Client: The target is Stage 0 sporulation protein A homolog, from Bacillota: MNSEKKSQLKKILVVDDEDIIRDLMGEILTLLGYEPILCGSPVDSIQLYLERHDEISLIFIDMIMPEISGRQLFDEFMKIDPTKKVIVLSGYSMEHETQKLLEDGVSAFVQKPVSIKELSKIISENIG

The starting antibody Fv is: VH: EVKLEESGGGLVQPGGSMKLSCVASRFKFRFINMNWVRQSPEKGLEWVAQIRYEAQDYATHYAESVKGRFTISRDDSKSSVYLQMNNLRAEDTGIYYCTGGVGLNWGQGTLVTVSA VL: DIVMTQAAPSVPVTPGESVSISCRSSKSVLNSDGFNMLYWFLQRPGQSPQLLIYRASDRDSGVPDRFSGSGSGTAFTLRISRVEAEDVGVYYCMQDLEGRWTFGAGTKLELK

The two are predicted to dock like this:
Amino acid sequence: MNSEKKSQLKKILVVDDEDIIRDLMGEILTLLGYEPILCGSPVDSIQLYLERHDEISLIFIDMIMPEISGRQLFDEFMKIDPTKKVIVLSGYSMEHETQKLLEDGVSAFVQKPVSIKELSKIISENIG
Amino acid sequence: EVKLEESGGGLVQPGGSMKLSCVASRFKFRFINMNWVRQSPEKGLEWVAQIRYEAQDYATHYAESVKGRFTISRDDSKSSVYLQMNNLRAEDTGIYYCTGGVGLNWGQGTLVTVSA
Amino acid sequence: DIVMTQAAPSVPVTPGESVSISCRSSKSVLNSDGFNMLYWFLQRPGQSPQLLIYRASDRDSGVPDRFSGSGSGTAFTLRISRVEAEDVGVYYCMQDLEGRWTFGAGTKLELK
Repeated sequence: MNSEKKSQLKKILVVDDEDIIRDLMGEILTLLGYEPILCGSPVDSIQLYLERHDEISLIFIDMIMPEISGRQLFDEFMKIDPTKKVIVLSGYSMEHETQKLLEDGVSAFVQKPVSIKELSKIISENIG
Repeated sequence: EVKLEESGGGLVQPGGSMKLSCVASRFKFRFINMNWVRQSPEKGLEWVAQIRYEAQDYATHYAESVKGRFTISRDDSKSSVYLQMNNLRAEDTGIYYCTGGVGLNWGQGTLVTVSA
Repeated sequence: DIVMTQAAPSVPVTPGESVSISCRSSKSVLNSDGFNMLYWFLQRPGQSPQLLIYRASDRDSGVPDRFSGSGSGTAFTLRISRVEAEDVGVYYCMQDLEGRWTFGAGTKLELK
């Protein structure tokens, strides 16, 4: 009878080009008992997701990033593995695009500035 | 597809009260700010009220023409938004739409007629 | 409140022609993120309003590219190239700078 290794922490991908926000998310996720996978380049995150999507339990993406918009990134992630839940970080001015993404299958959004309480609630509702 | 459906309109006398309802389906309603907009031949489209979603503390805003008389509310568990209208006037006559976010989705409207 | 002005109550057009519809706001609708919070809606006869343009120049999905929006600050234009019969209706501009929406009076597009 094989004994299984102890379970790994659930991994949460965060794609945000802003260093301060990305680092803050990493600290909060660690505090909440998750393993953050932090990526500051939306282009690089596509390759990362292609290689590691089986390991990832939940995804956060920012709506405004250079090179690729949050919409474009969501579409690319869904082409690779549509089974993972995506949460969007959004400002007030992005309400149209946020609403379209929620209709198209994004699971939730968090309005900036983010709070630990809201993140904990949203993660617990969406992490599988 | 997303659907918004208004109900509760009808004929009411000046000074009367009426409550409109709007129910959303296939919609992540709890994340969306909701608005009521009315339409009349005299004024065209006229925004009436907004209620913001939970993370914005359900903050409410009203057009000056209805402030103090109308109350917008929501129940996220029922995916519904409401408009309580008190002390109605002839000028409040029109088709009342609920609409989400920035006007991406609109219901079909419910007619409110305020007439003696 | 920000007043939205559509100076033309109606615009006649021959199918295939291009038309421009103007909208002015009483103050800038530019928000702190640098977006013009200006929207264009079409209401066809007997229908609810339909969003065409958001942020002054971005088309909603499914809106043909013959619709284009331009302008910034206080002056905005909706251009419709190669007008088709289905474009008949009333065009409204709206602002949503701080959540208190205000609409223009509408401009009716009519076929000659």

Consultant: All structures and effects on binding here come from a model's predictions, not from measurements.

Client: Numbering each chain sequentially, what does VH p.Gly101His/VL p.Asp33Tyr/VL p.Arg55Lys do?

Consultant: I mark antibody residues VH or VL; unmarked ones are the target's. VH Gly101 in CDR-H3 grazes Glu95 and Gln99, VL Asp33 in CDR-L1 hydrogen-bonds to Ser93, and VL Arg55 in CDR-L2 forms a salt bridge with Glu97. Predicted binding is greatly reduced. No reliable pose emerges, so crowding by the new rings or disrupted polar contacts are only guesses.

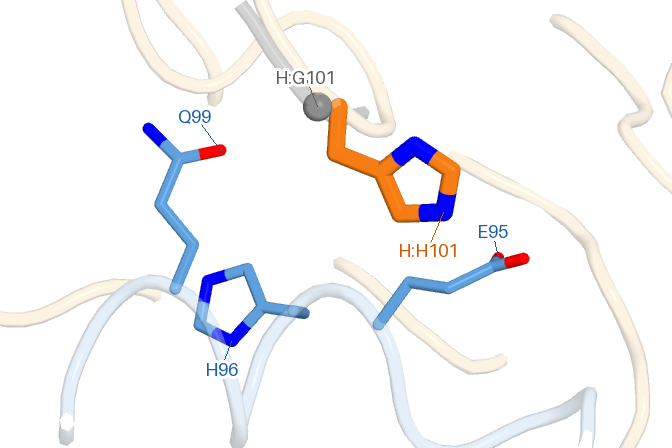
VH p.Gly101His near target Glu95, His96 and Gln99, with the old side chain gray, the new one orange and target residues blue. Throughout, dashed lines are the polar contacts of just the one model drawn; the text goes by what most predictions agree on, which may be fewer bonds.

Client: What about VH p.Arg52Tyr/VL p.Asp33Asn?

Consultant: VH Arg52 in CDR-H2 rests against Tyr92, while VL Asp33 holds Ser93. This variant comes out far behind the start in the prediction, again with an uncertain pose. Both variants replace VL Asp33, hinting that its carboxylate matters, though neither isolates it.

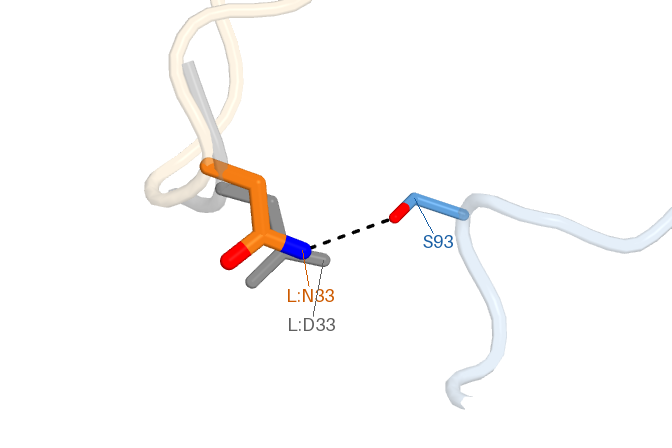
VL p.Asp33Asn beside target Ser93.

Client: How does VH p.Gly101Asn/VL p.Phe35Tyr fare?

Consultant: VH Gly101 has no side chain to offer, and VL Phe35 in CDR-L1 lies against Ser93 and Met94. Predicted binding is improved, making this the current lead. VH Asn101 packs against Glu95 and Gln99, bonding to the latter through its own backbone. VL Tyr35 keeps the ring's contacts, and VL Asn31 and VL Arg55 gain hydrogen bonds to Ser93. A modest polar side chain probably fills spare room beside the target helix, though both edits may contribute.

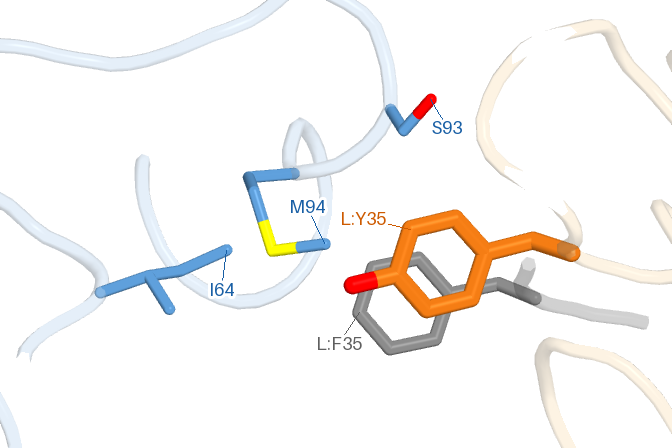
VL p.Phe35Tyr with target Ile64, Ser93 and Met94.

Client: And VH p.Val102Asn/VL p.Ser61Gln?

Consultant: VH Val102 in CDR-H3 touches His96, and VL Ser61 in CDR-L2 hydrogen-bonds to Lys100. The pair comes out behind the current lead in the prediction. VH Asn102 bonds to the His96 backbone, but VL Gln61 only brushes Lys100. The longer side chain may be poorly placed to replace serine's bond.

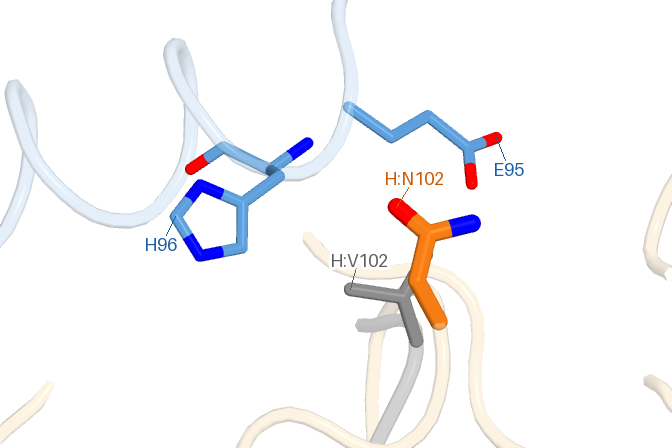
VH p.Val102Asn near target Glu95 and His96.

Client: What happens with VH p.Val102His/VL p.Tyr35His?

Consultant: The old residues pack against His96 and against Ser93 and Met94, respectively. Predicted binding is reduced. VH His102 makes only glancing contact. VL His35 bonds to Ser93 but leaves Met94, and VL Asn31 loses its Ser93 bond. These more polar rings seem to give up useful packing.

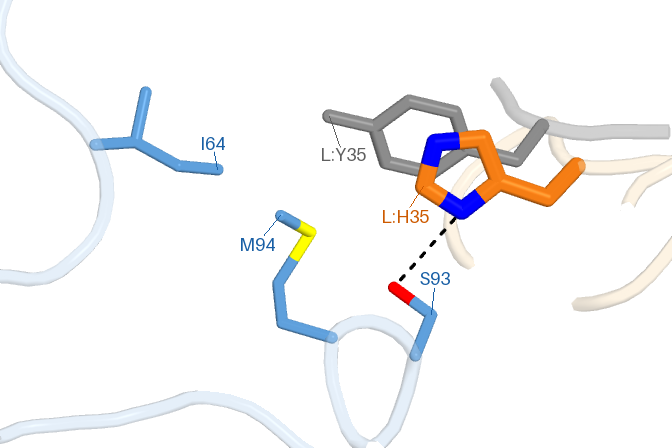
VL p.Tyr35His with target Ile64, Ser93 and Met94.

Client: How about VH p.Gln56Ser/VH p.Leu104Tyr/VH p.Asn105Tyr?

Consultant: VH Gln56 in CDR-H2 hydrogen-bonds to Gln111. In CDR-H3, VH Leu104 lies across His96, Gln99 and Lys100, and VH Asn105 bonds to Gln99. The prediction puts this variant far behind. The tyrosines bond to Lys100 and Glu103, but VH Ser56 hardly reaches Gln111, and Gln99 loses contacts with VH Ile32, VH Asn101 and VH position 105. Two bulky rings may unsettle the fit around Gln99.

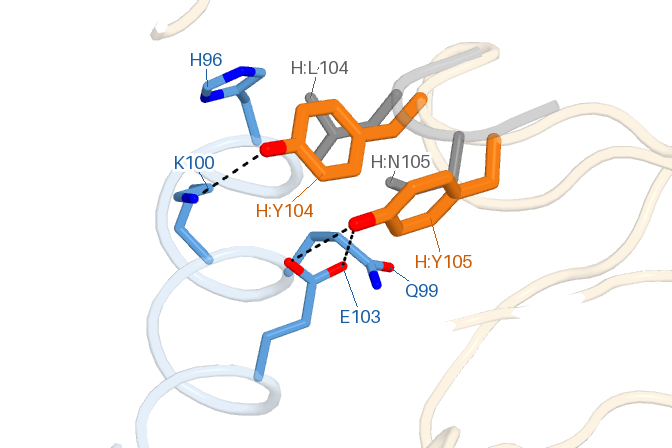
VH p.Leu104Tyr/VH p.Asn105Tyr with target His96, Gln99, Lys100 and Glu103.

Client: What does VH p.Ile32Leu/VH p.Asn101Tyr give?

Consultant: VH Ile32 in CDR-H1 leans on Gln99, while VH Asn101 contacts both Glu95 and Gln99. Here predicted binding is reduced. VH Leu32 has no lasting contact, and VH Tyr101 keeps the packing without the backbone bond. Shape probably matters, since even an isomer of isoleucine misses Gln99 in this combination.

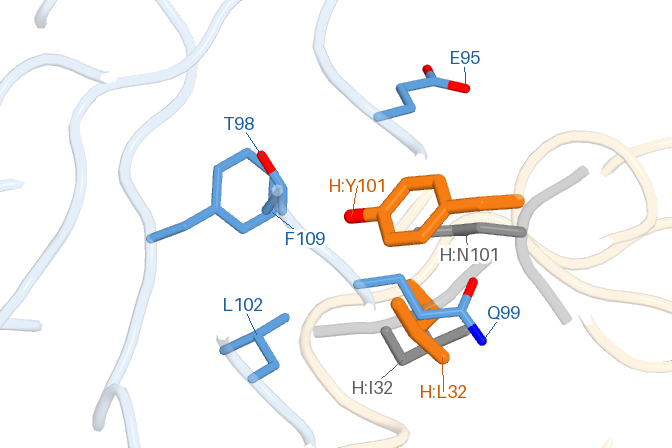
VH p.Ile32Leu/VH p.Asn101Tyr with target Glu95, Thr98, Gln99, Leu102 and Phe109.

Client: And VH p.Gln56Asp/VL p.Tyr54Ile/VL p.Asp96Glu?

Consultant: VH Gln56 bonds to Gln111, framework residue VL Tyr54 touches His96, and VL Asp96 in CDR-L3 sits near the similarly charged Glu95. This comes out ahead in the prediction and becomes the current lead. All three replacements keep those relationships, including the possible repulsion. Elsewhere, VH Arg52 regains contact with Tyr92 and VL Tyr35 reaches Ile64. The interface may settle more snugly, but the contacts single out no edit.

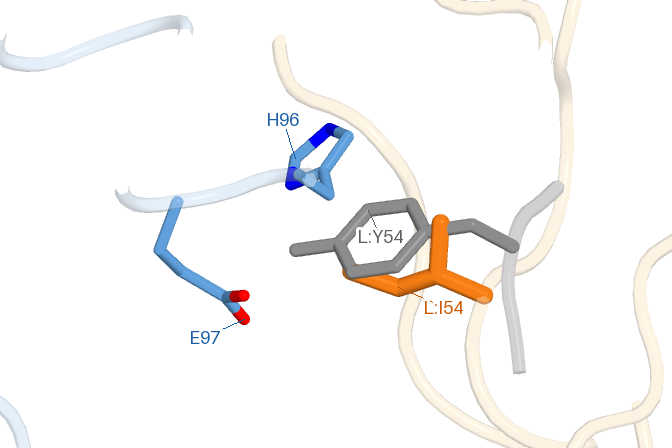
VL p.Tyr54Ile beside target His96 and Glu97.

Client: What about VH p.Asn33Gln/VH p.Val102Asn?

Consultant: VH Asn33 in CDR-H1 hydrogen-bonds to Glu95, and VH Val102 packs against His96. Predicted binding is improved, so both edits enter the current lead. VH Gln33 keeps the Glu95 bond, VH Asn102 bonds to the His96 backbone, and VH Tyr53 gains a bond to Glu95, although some Met94 packing goes. A richer polar network at the helix's start is the likely benefit. VH p.Val102Asn also appears in an earlier losing variant, so its companion edit or the background evidently matters.

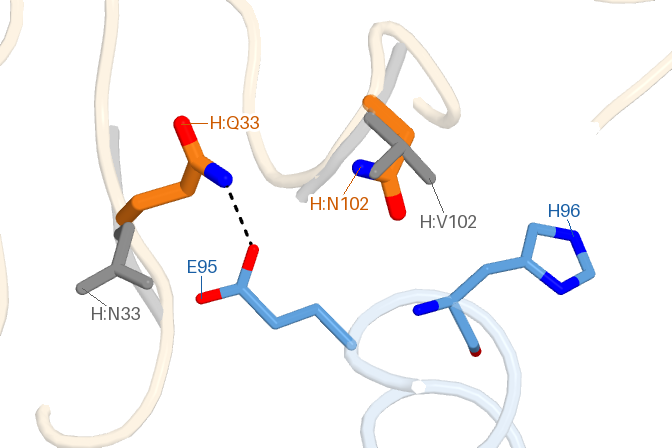
VH p.Asn33Gln/VH p.Val102Asn near target Glu95 and His96.

Client: How does VH p.Asp56Glu/VL p.Asp60His compare?

Consultant: In the current lead, VH Asp56 bonds to Tyr92. VL Asp60 in CDR-L2 bonds to His96 and pairs with Lys100. The variant falls behind in the prediction. VH Glu56 bonds to Gln111 instead and brings its negative charge near Glu95, while VL His60 keeps the His96 bond but loses the salt bridge. Both changes plausibly worsen the charge match.

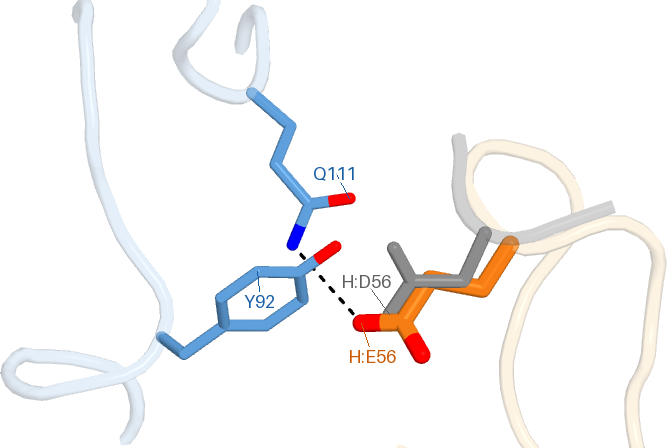
VH p.Asp56Glu with target Tyr92 and Gln111.

Client: What of VH p.Asn102Arg/VL p.Ser61Thr?

Consultant: VH Asn102 holds the His96 backbone, and VL Ser61 bonds to Lys100. Predicted binding is reduced. VL Thr61 preserves its bond, while VH Arg102 trades His96 for the Tyr92 backbone and a salt bridge with Glu95. VH Asp56 loses Tyr92, and VH Ala55 loses Gln111. The long arginine may disturb more than its charge repays.

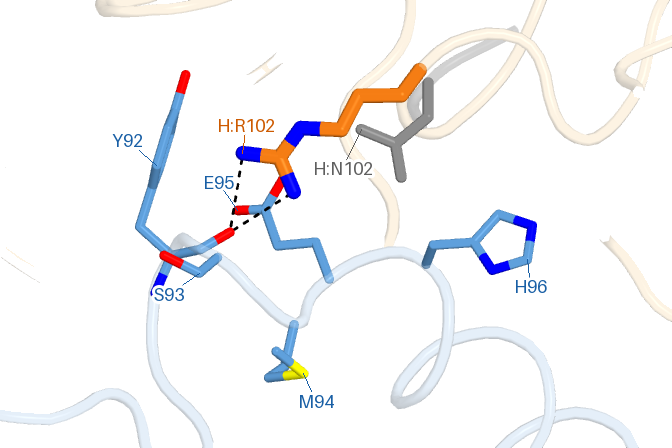
VH p.Asn102Arg with target Tyr92, Ser93, Met94, Glu95 and His96.

Client: And VH p.Ile32Phe/VH p.Glu54Asp?

Consultant: VH Ile32 touches Gln99, and VH Glu54 in CDR-H2 both packs and forms a salt bridge with Lys121. The result is a large reduction in predicted binding. VH Phe32 additionally reaches Leu102, and VH Asp54 keeps the bridge without the packing. VH Asn101, however, loses hydrogen bonds to Glu95 and Gln99, suggesting that the ring disturbs this neighboring network.

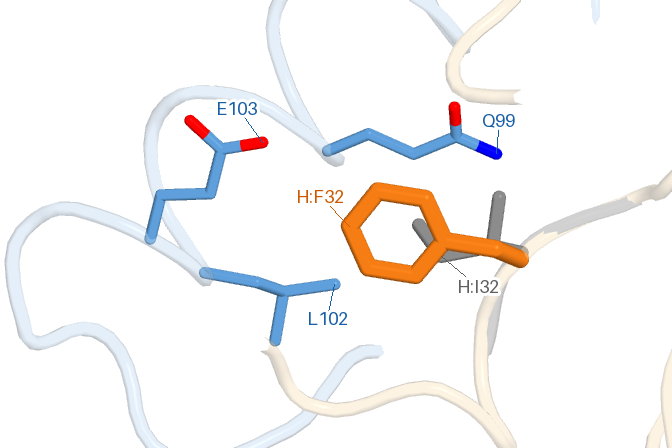
VH p.Ile32Phe with target Gln99, Leu102 and Glu103.

Client: What does VH p.Gln33Asn/VL p.Asn31His/VL p.Ile54Leu do?

Consultant: VH Gln33 bonds to Glu95, VL Asn31 in CDR-L1 bonds to Ser93, and VL Ile54 touches His96. This combination comes out behind in the prediction. VH Asn33 and VL Leu54 keep their contacts, but VL His31 exchanges its bond for packing against Tyr92. VH Tyr53 also leaves Glu95, consistent with glutamine at VH 33 supporting that contact. The lost hydrogen bonds may explain the drop.

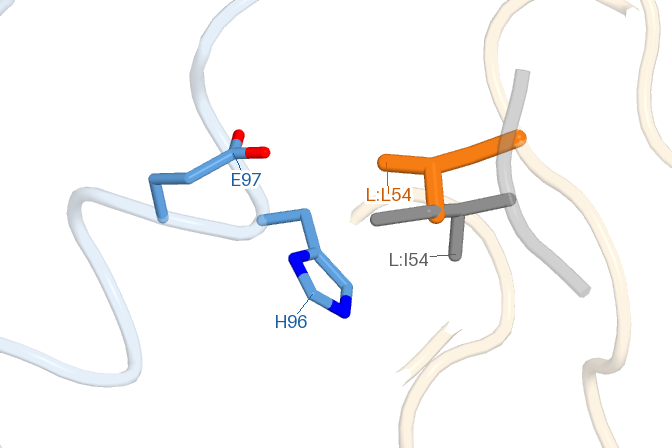
VL p.Ile54Leu beside target His96 and Glu97.

Client: How about VH p.Arg30Thr/VH p.Leu104Ser?

Consultant: VH Arg30 in CDR-H1 pairs with Glu125, despite the positive Lys121 nearby, and VH Leu104 covers His96, Gln99 and Lys100. Predicted binding is reduced. VH Thr30 makes no stable contact, and VH Ser104 offers just a hydrogen bond to His96. That probably cannot replace a salt bridge and broad packing.

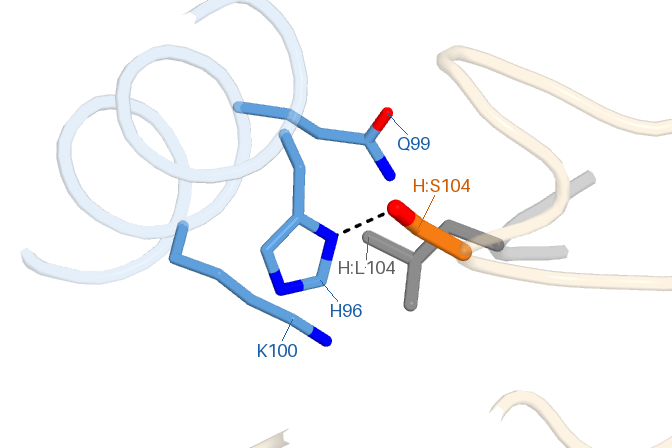
VH p.Leu104Ser with target His96, Gln99 and Lys100.

Client: What happens with VH p.Ala55Lys/VH p.Asp56Gln/VL p.Tyr35Asn?

Consultant: VH Ala55 in CDR-H2 touches Gln111, VH Asp56 bonds to Tyr92, and VL Tyr35 rests on Ser93. In the prediction, this lands far behind the current lead. VH Lys55 gains a salt bridge with Glu118 and a bond to the Pro113 backbone. Yet VH Gln56 loses the Tyr92 bond, VL Asn35 disengages, and VH Arg52 leaves Tyr92. Losses along this target loop apparently outweigh the new contacts.

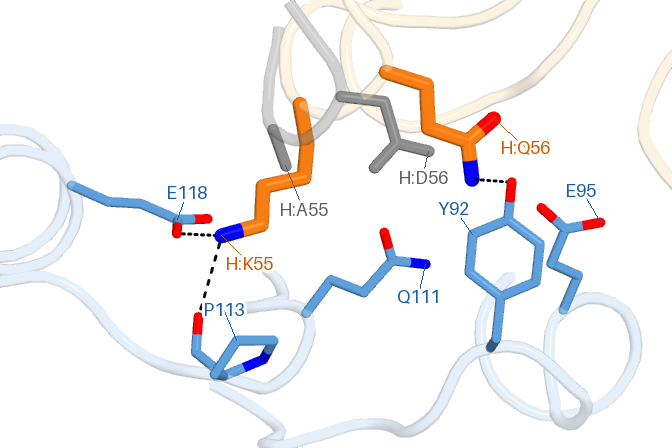
VH p.Ala55Lys/VH p.Asp56Gln with target Tyr92, Glu95, Gln111, Pro113 and Glu118.

Client: And VH p.Tyr53Gly/VH p.Asn101Ser/VH p.Asn105Pro?

Consultant: VH Tyr53 in CDR-H2 bonds to Glu95 and packs against Phe109. VH Asn101 bonds to Glu95 and Gln99, and VH Asn105 to Gln99. Predicted binding is sharply reduced. VH Ser101 still bonds to Gln99, but VH Gly53 loses contact and VH Pro105 only skims Gln99. Removing a ring and introducing proline, which cannot donate a hydrogen bond, are both plausible costs.

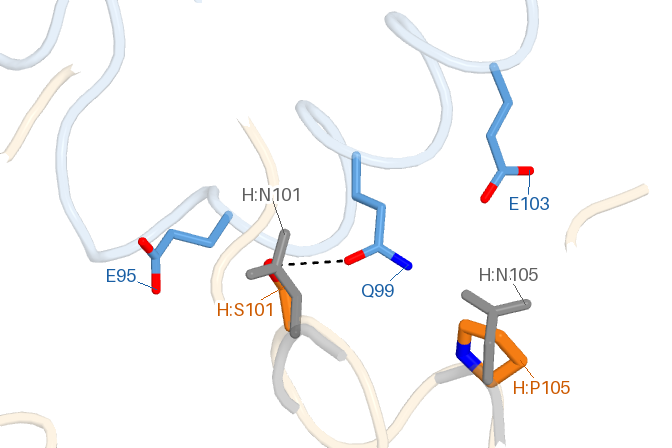
VH p.Asn101Ser/VH p.Asn105Pro with target Glu95, Gln99 and Glu103.

Client: Which design comes out best overall?

Consultant: The current lead, carrying VH p.Asn33Gln/VH p.Gln56Asp/VH p.Gly101Asn/VH p.Val102Asn/VL p.Phe35Tyr/VL p.Tyr54Ile/VL p.Asp96Glu. Its predicted binding is greatly improved over the start, and its interface is modelled with confidence.

Its sequence is: VH: EVKLEESGGGLVQPGGSMKLSCVASRFKFRFIQMNWVRQSPEKGLEWVAQIRYEADDYATHYAESVKGRFTISRDDSKSSVYLQMNNLRAEDTGIYYCTGNNGLNWGQGTLVTVSA VL: DIVMTQAAPSVPVTPGESVSISCRSSKSVLNSDGYNMLYWFLQRPGQSPQLLIIRASDRDSGVPDRFSGSGSGTAFTLRISRVEAEDVGVYYCMQELEGRWTFGAGTKLELK

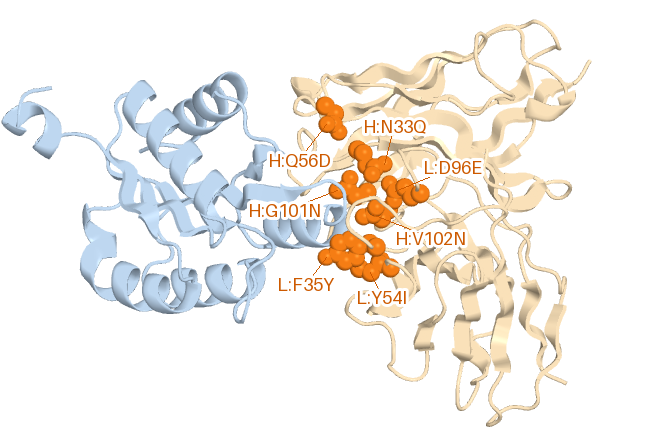
The whole complex, with the target pale blue, the antibody pale orange and side chains differing from the start as orange spheres.

Client: What does this target want from a binder?

Consultant: The predictions favor hydrogen-bonding side chains along the helix bearing Glu95, His96 and Gln99: glutamine at VH 33, tyrosine at VH 53, and asparagines at VH 101, 102 and 105. Aliphatic packing from VH Ile32, VH Leu104 and VL Ile54 complements them. The Tyr92 and Ser93 loop suits VH Arg52, VH Asp56, VL Asn31, VL Asp33 and the ring of VL Tyr35.

VH Phe31 covers a hydrophobic patch of Leu102, Ala108, Phe109 and Ile122, though no variant tests it. Opposite charges pair VH Arg30 with Glu125, VH Glu54 with Lys121, VL Arg55 with Glu97, and VL Asp60 with Lys100.

The predictions disfavor rings at VH 32 or in the edited CDR-H3 positions, stripping down the large side chains at VH 53, VH 104 or VL 35, and adding salt bridges at the expense of established contacts. Because every variant combines edits, these preferences for individual positions remain inferences.